Mutating a nanobody against Bacillus thuringiensis ClpP

The target is the Clp protease ClpP from Bacillus thuringiensis, possibly one domain of it: MTVKIDVKGPIISNDEAWIYDWFEMDATSPGKITKQLDNANSEDLIVSINSPGGYVDEGSEIYTALKNYSGHVEVQIVGLAASAASVIAMAGDKVRNCINQ

The starting binder is this nanobody, numbered sequentially along its chain: QVQLQESGGGLVQAGGSLRLSCAASGTIFRIIVMGWYRQAPGKERELVASIFSGGSTNYADSVKGRFTISRDNAKNTVYLQMNSLKPEDTAVYYCAVIAEDGDRPGLYSAYWGQGTQVTVSS

The two are predicted to dock like this:
């Protein structure tokens, strides 16, 4: 079974997440990612990235959370992975560039 | 950094009107969306109105037809015209924005203000 996680929109702090949700705009926070990892039950992950980046510290926190995840992590870059998002992409056991798809 | 300055709150009789303003300042490249939320004591935050840079607007059902949101892009300011005010509109009103600041091009951040009290008496 493969669990899919999206890293879309800016990389933001947990304190900001409610504002983006409220405006219905894509964003990725460490808290959103860790909740999904907690529910993934060590199954294999596909992490789809389309993000211009954001806060470096939050990006590093997400990287660390993915690196500490017990299942296999495949990162698929489905658009942009810039700045902090490129750091997150480096957490994958396998990284694929899927833009041509 | 972006700073928000809210103004225009106060005490008003039911049926009256108020106009709230929120000016965004600082190192701003562009503002993507601006809006207002409110919170009364013991209640959860409620979206009141929002306006995107392209001009599209959203309103809470409880305020449709009575409140109007607008923005002045040159001044990075959002306004909330509140007409036909009711006691249940009593709350602290907060401005919120998502903006790309000039210190980190291509990166968006969210900001919110300290709030302005609106009190509607019967």
């Amino acid at each position: 079974m493969t669990v899919k996680i999206d890293v879309k929109g800016p990389i933001i702090s947990n304190d900001e997440a409610w504002i983006y949700d409220w405006f219905e705009m894509d964003a990725t926070s460490p808290g959103k990612i860790t909740k999904q990892l907690d529910n993934a039950n060590s199954e294999d992950l596909i992490v789809s990235i389309n993000s211009p980046g954001g806060y470096v510290d939050e990006g590093s926190e997400i990287y660390t959370a993915l690196k500490n995840y017990s299942g296999h992590v495949e990162v698929q870059i489905v658009g942009l992975a810039a700045s902090a998002a490129s750091v997150i992409a480096m957490a994958g056991d396998k990284v694929r560039n899927c833009i041509n798809q | 950094q972006v700073q928000l300055q809210e103004s225009g709150g106060g005490l008003v009789q039911a049926g009256g009107s108020l106009r709230l303003s929120c000016a965004a300042s600082g190192t701003i490249f562009r503002i993507i969306v601006m809006g207002w939320y409110r919170q009364a004591p013991g209640k959860e935050r409620e979206l009141v109105a929002s306006i995107f840079s392209g001009g599209s607007t959203n309103y809470a059902d409880s305020v449709k037809g009575r409140f109007t949101i607008s923005r002045d892009n040159a001044k990075n300011t959002v306004y909330l015209q509140m007409n036909s005010l009711k006691p249940e509109d009593t709350a602290v009103y907060y401005c919120a924005v998502i903006a790309e600041d000039g210190d980190r091009p291509g990166l968006y951040s969210a900001y919110w203000g300290q709030g302005t009290q609106v009190t509607v008496s019967s």

All structures and effects on binding are computed estimates, untested by experiment.

Trial 1. Q: If the binder were built with Asp103 to Tyr, would it beat the starting design at binding the target? A: Most likely, yes. The starting design has no reliably modeled position on ClpP, whereas this variant settles into one. Tyr103, in CDR3, makes no consistent contact with the target, so direct contacts do not explain the gain. Losing a negative charge or altering the loop's preferred shape may contribute. The variant becomes the incumbent, the best design so far and the basis for further mutations.

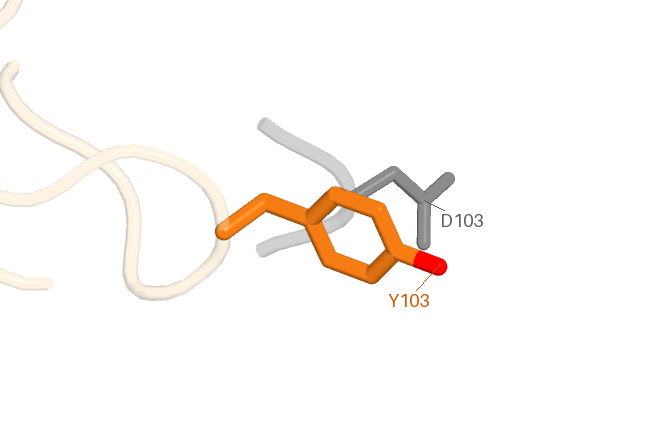
Asp103 to Tyr, with no target residue near enough to draw; close-ups show the old side chain in gray, the new in orange and target residues in blue. Only one of the repeated predictions is pictured each time, with dashes for its possible hydrogen bonds; the text counts only contacts that most of the models share.

Trial 2. Q: Would Tyr108 to Trp in the binder help or hurt the interaction? A: It is predicted to hurt badly. In the incumbent, this CDR3 tyrosine lies against target Pro10, Tyr20 and Met25. It also hydrogen bonds to the backbone of target Asp26 and, through its own backbone, to target Tyr20. With tryptophan, no convincing complex emerges. The larger ring lacks the hydroxyl and probably fits this spot poorly, and Tyr108 stays.

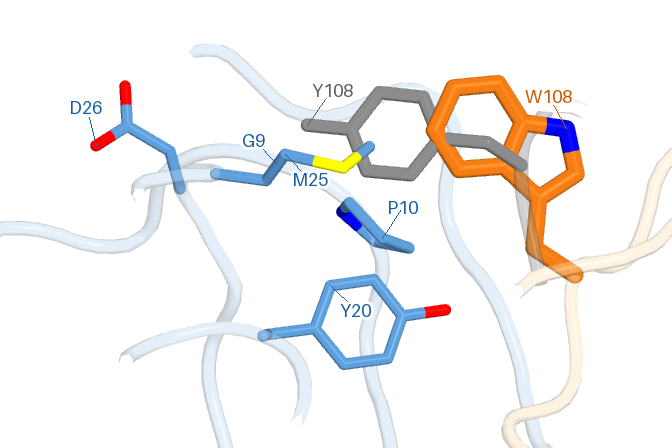
Tyr108 to Trp, beside target Pro10, Tyr20, Met25 and Asp26.

Trial 3. Q: Would Ile98 to Val together with Tyr108 to Trp make the binder better? A: Probably not; it looks far worse. Ile98, also in CDR3, normally rests against target Tyr20, Phe23 and Met25, a hydrophobic surface it partly shares with the binder's Tyr108. The double variant cannot be placed reliably. Trp108 is already damaging alone, so this trial says little about the valine.

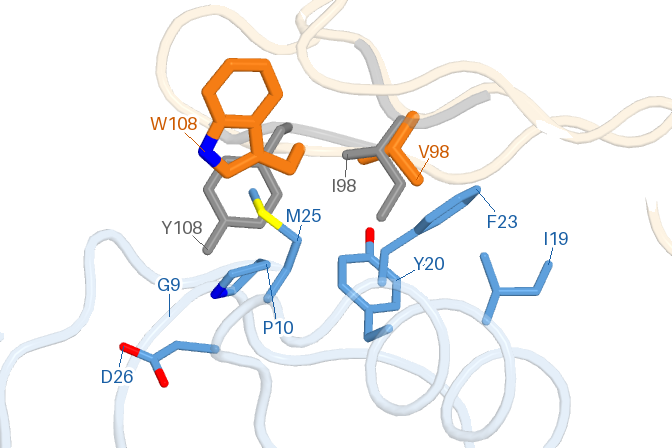
Ile98 to Val and Tyr108 to Trp, with target Pro10, Tyr20, Phe23 and Met25.

Trial 4. Q: What happens to binding if we go with Val33 to Gly in the binder? A: Predicted binding gets much weaker. Val33, in CDR1, presses against the ring of target Phe23, which projects from a helix. Glycine removes that nonpolar side chain and loosens the backbone, either of which could explain why the variant has no settled position on the target.

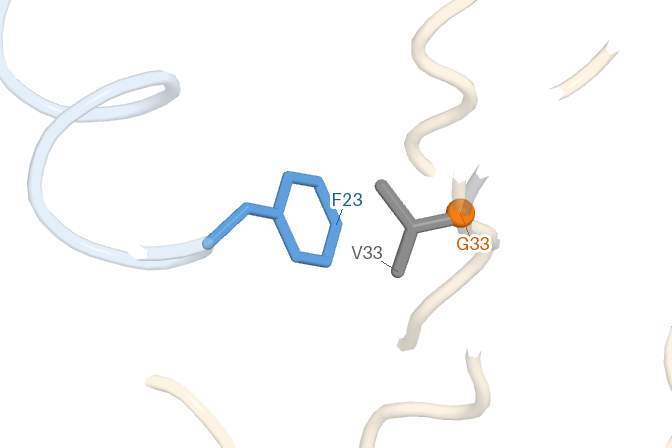
Val33 to Gly, next to target Phe23.

Trial 5. Q: If the binder were built with only Ile98 to Val, would it beat the incumbent? A: Probably not; it is expected to fall far short. Valine is just one carbon smaller, yet the model no longer finds a dependable binding arrangement. The likely lesson is that isoleucine's full length is needed to fill the space among target Tyr20, Phe23 and Met25.

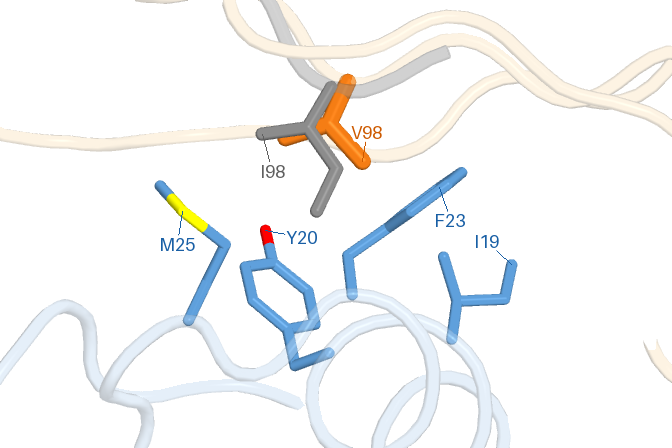
Ile98 to Val, among target Ile19, Tyr20, Phe23 and Met25.

Trial 6. Q: Would pairing Ile98 to Val with Ser109 to Arg help or hurt the binder's interaction? A: Hurt, and heavily, by prediction. Ser109, in CDR3, only grazes target Tyr20, while the binder's Ile98 is well seated on the hydrophobic patch. The variant's placement is uncertain. Whatever arginine does here, it does not make up for a valine that is harmful alone.

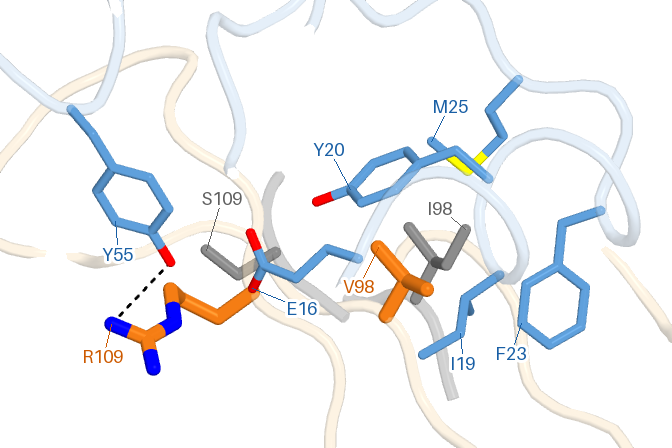
Ile98 to Val and Ser109 to Arg, with target Tyr20, Phe23, Met25 and Tyr55.

Trial 7. Q: Would Ser50 to Ile plus Gly106 to Arg make the binder better? A: Probably not; it looks much worse. Ser50 in CDR2 sits against target Phe23, and Gly106 in CDR3 brushes target Pro52. With both enlarged, the model yields no trustworthy complex. Crowding is plausible at either site, but the two effects cannot be separated.

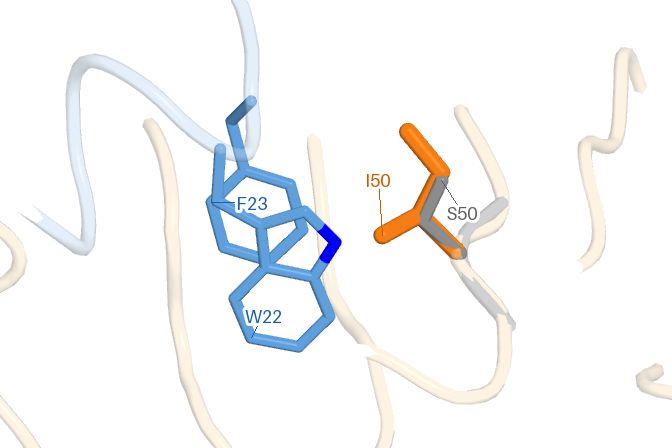
Ser50 to Ile, near target Trp22 and Phe23.

Trial 8. Q: What happens to binding if the nanobody takes Gly35 to Arg and Ala96 to Tyr? A: It is predicted to weaken sharply. Gly35 in CDR1 lies at the edge of contact with target Trp22 and Phe23, and Ala96 in CDR3 meets that same phenylalanine. The variant finds no clear seat. A long, charged arginine may suit this close, nonpolar space poorly, though the tyrosine could share the blame.

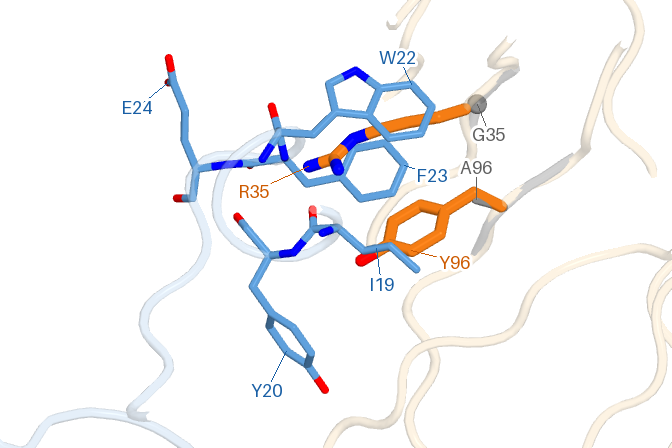
Gly35 to Arg and Ala96 to Tyr, facing target Ile19, Trp22 and Phe23.

Trial 9. Q: Would a binder built with Arg104 to His and Ala110 to Asn outdo the incumbent? A: Probably not; it should fall well behind. Both positions are in CDR3. Arg104 has no persistent target contact in the incumbent, but Ala110 nestles against target Ile19 and Tyr20, and its backbone hydrogen bonds to the latter. The variant docks unconvincingly. A larger, polar asparagine may spoil that close approach, although neither mutation is tested alone.

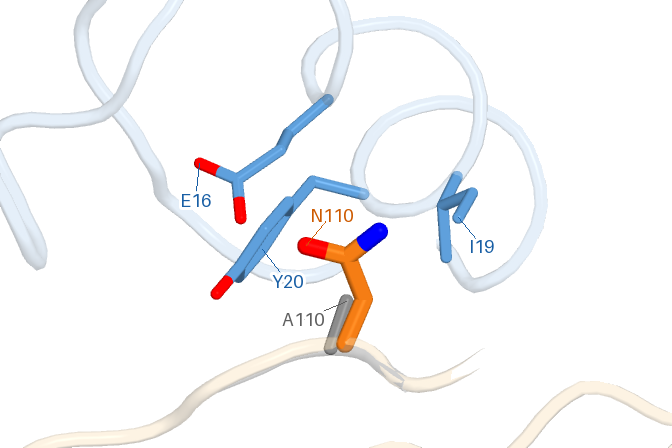
Ala110 to Asn, beside target Glu16, Ile19 and Tyr20.

Trial 10. Q: Would the binder's Gly35 to Ala help or hurt the interaction? A: The prediction is that it hurts greatly. Glycine only skims target Trp22 and Phe23, yet adding one methyl group leaves the complex ill defined. There may be no room for a side chain, or the nanobody may need glycine's backbone freedom. A light contact does not mean a position is free to change.

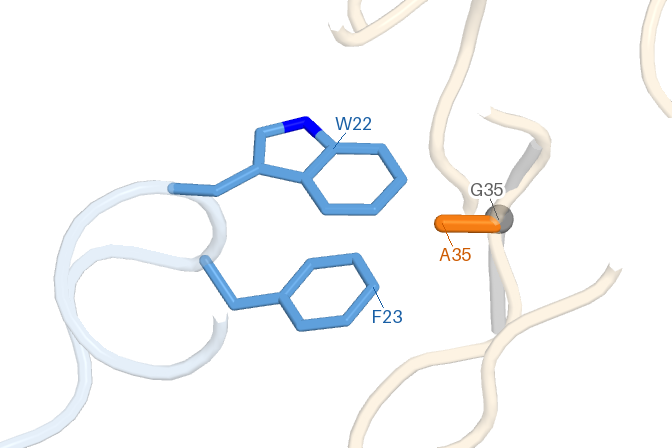
Gly35 to Ala, with target Trp22 and Phe23.

Trial 11. Q: Would Val33 to Tyr with Ala96 to Phe make a better binder? A: Probably not; it looks far poorer. Both original side chains touch target Phe23, and with two aromatic rings in their place, no reliable arrangement is found. Tyr33 may be too large by itself, or the new rings may compete for space. The pair gives no verdict on either mutation alone.

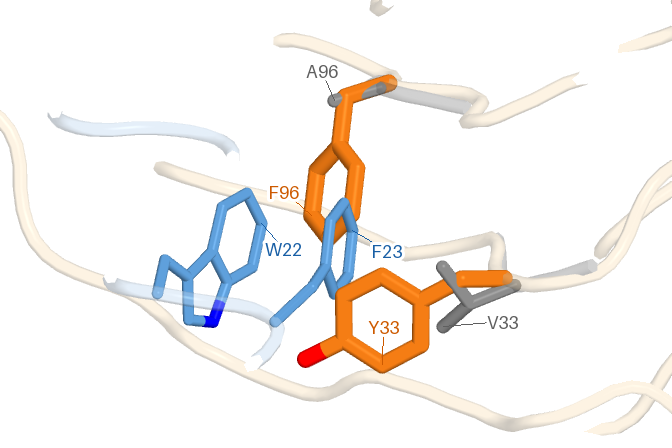
Val33 to Tyr and Ala96 to Phe, near target Trp22 and Phe23.

Trial 12. Q: What happens to binding with Val97 to Ile and Ser109 to Arg in the binder's CDR3? A: It is predicted to improve. Neither valine nor isoleucine at 97 makes a lasting target contact. Arg109 keeps serine's glancing contact with target Tyr20 and also just reaches target Tyr55, in a loop. That longer reach may help, but the contacts are light and the mutations arrive together. Both join Tyr103 in the new incumbent.

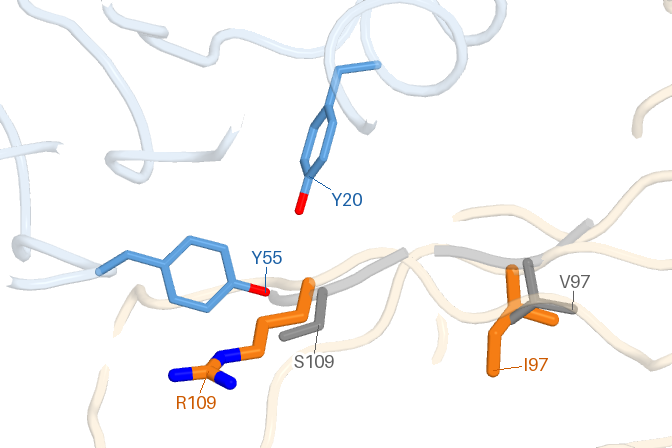
Val97 to Ile and Ser109 to Arg, with target Tyr20 and Tyr55.

Trial 13. Q: Assuming a binder with Gly35 to Val and Tyr108 to Glu were built, would it beat the incumbent? A: Probably not; it is expected to trail by a wide margin. Gly35 now only brushes target Phe23, while the binder's Tyr108 still covers target Pro10, Tyr20 and Met25 and bonds to the Asp26 backbone. No credible complex survives the changes. Both are suspect: valine adds bulk where even alanine fares badly, and glutamate brings a charge to a largely nonpolar surface.

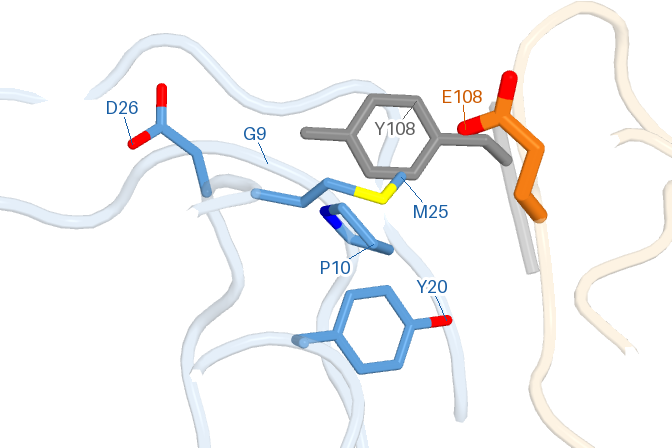
Tyr108 to Glu, beside target Pro10, Tyr20, Met25 and Asp26.

Trial 14. Q: With Ile97 and Arg109 in the binder, would Ile98 to Val help or hurt? A: Hurt severely, according to the model. Ile98 still contacts target Tyr20, Phe23 and Met25 in the incumbent, and shortening it again leaves the binding position in doubt. The same result in a different background strengthens the case that this space needs filling.

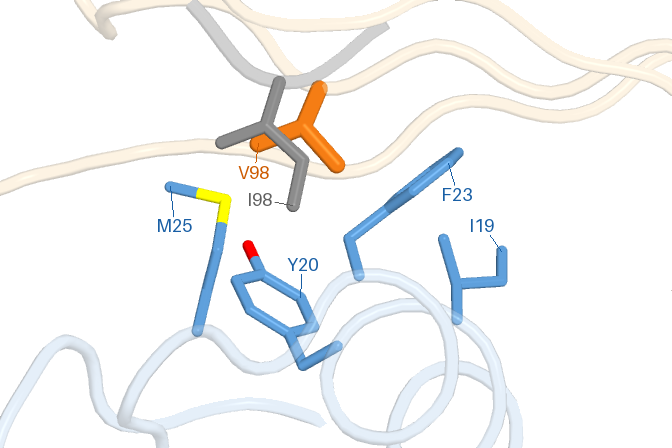
Ile98 to Val, with target Ile19, Tyr20, Phe23 and Met25.

Trial 15. Q: Would Gly35 to Ser and Ile98 to Thr improve the binder? A: Probably not; it looks a great deal worse. Serine adds a side chain where glycine just meets target Phe23. Threonine is shorter and more polar than the isoleucine lying on target Tyr20, Phe23 and Met25. The variant lacks a dependable fit, and given the earlier single mutations at these positions, either change could be responsible.

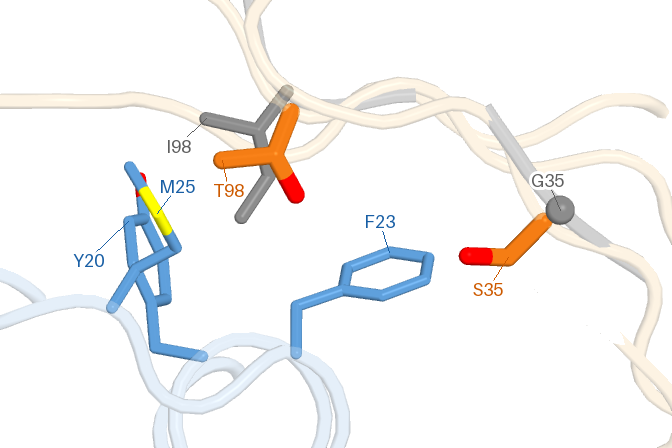
Gly35 to Ser and Ile98 to Thr, near target Tyr20, Phe23 and Met25.

Trial 16. Q: What happens to binding if we change the binder's Arg109 to Ser? A: Modeled binding becomes far weaker. The light contacts with target Tyr20 and Tyr55 give way to an uncertain placement overall. This reversal leaves the binder's Ile97 in place, so that mutation alone does not deliver the gain of trial 12. Arg109 appears to matter in this background, more than its modest contacts suggest.

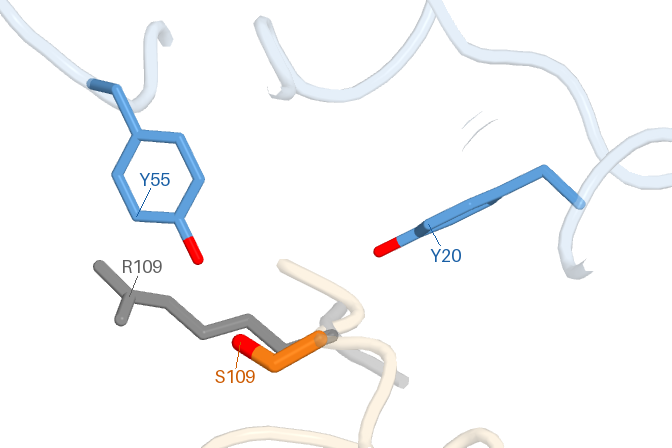
Arg109 to Ser, beside target Tyr20 and Tyr55.

Trial 17. Q: If Ile32 to Leu and Arg109 to Val were built into the binder, would it surpass the incumbent? A: Probably not; it is predicted to fall far short. Ile32 in CDR1 leans on target Met25, and the binder's Arg109 skims target Tyr20 and Tyr55. The variant has no well-supported position. Leucine's different branching may fit the methionine poorly, or valine may be too short to reach Tyr55; the trial cannot tell which.

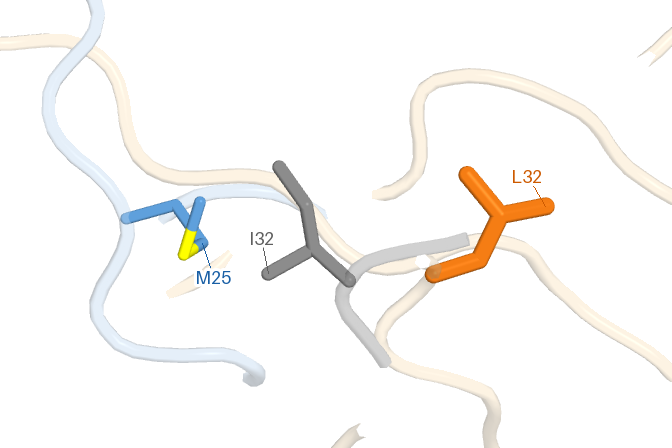
Ile32 to Leu, next to target Met25.

Trial 18. Q: Would Pro105 to Gly in the binder help or hurt the interaction? A: It is expected to hurt. Proline makes a faint contact with target Pro52, whereas glycine keeps no regular contact. Swapping the most constrained residue for the most flexible may also make CDR3 harder to hold in its binding shape. The incumbent keeps Pro105.

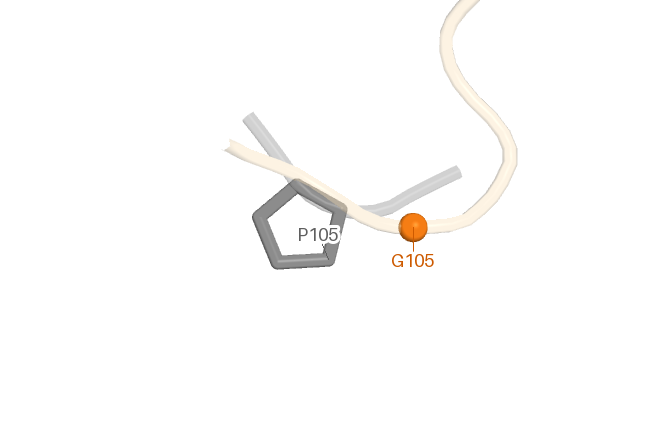
Pro105 to Gly, with no target residue close enough to show.

Trial 19. Q: Would Ala96 to Phe and Arg109 to Leu make the binder better? A: Probably, yes. Phe96 keeps alanine's contact with target Phe23 and extends to target Ile19. Leu109 rests squarely on target Tyr55, replacing arginine's glancing contacts there and at Tyr20. Elsewhere, the binder's Leu47 and Phe52 gain contact with target Phe23 and its Trp112 with target Trp18, while its Ile98 loses target Tyr20. Fuller hydrophobic packing is the likely reason, though neither mutation can be credited alone. Phe96 is evidently tolerated here, hinting that the trouble in trial 11 lies with Tyr33 or that combination of residues. Both mutations are kept.

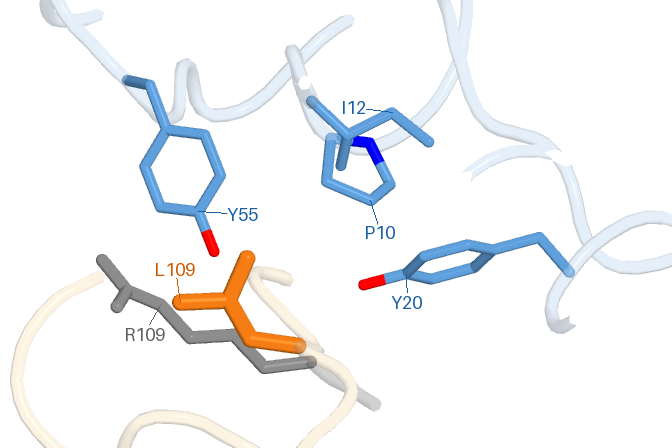
Arg109 to Leu, with target Pro10, Ile12, Tyr20 and Tyr55.

The best design overall carries Ala96 to Phe, Val97 to Ile, Asp103 to Tyr and Ser109 to Leu. It is predicted to bind far better than the starting design, with moderate confidence in the modeled interface. Its sequence is: QVQLQESGGGLVQAGGSLRLSCAASGTIFRIIVMGWYRQAPGKERELVASIFSGGSTNYADSVKGRFTISRDNAKNTVYLQMNSLKPEDTAVYYCFIIAEDGYRPGLYLAYWGQGTQVTVSS

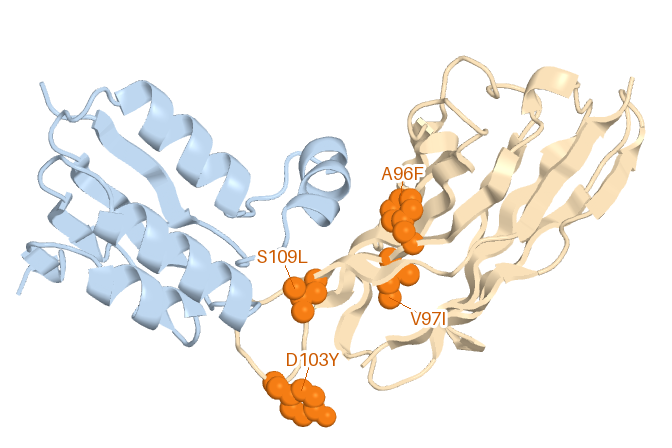
The whole final complex, with the target in pale blue, the binder in pale orange and side chains that differ from the start as orange spheres.

What does this target want from a binder? The predictions favor a close hydrophobic fit around its helical Trp18, Ile19, Tyr20, Trp22 and Phe23, and the nearby Met25. The binder surrounds target Phe23 with Val33, Leu47, Ser50, Phe52, Phe96 and Ile98, and its Ile32 meets target Met25. Its framework residues Tyr37, Arg45 and Trp112 together cover the target's two helical tryptophans, though no trial probes them.

Single mutations support keeping the binder's nonpolar valine at 33, glycine at 35, full-length isoleucine at 98, rigid proline at 105 and tyrosine at 108, which offers both a ring and a hydrogen bond. Tyrosine is also favored over aspartate at 103, for reasons the contacts leave open. Evidence mostly from paired mutations favors an aromatic ring at 96 alongside Val33, a small alanine at 110, and a side chain at 109 that reaches target Tyr55, as leucine does.

The predictions argue against adding a side chain at binder position 35, trimming those at 33 or 98, or replacing Tyr108, even with tryptophan. Extra bulk at 33, 50, 106 or 110 is also suspect, though tried only in pairs. Around this helix, even a change of one carbon can carry a large predicted cost.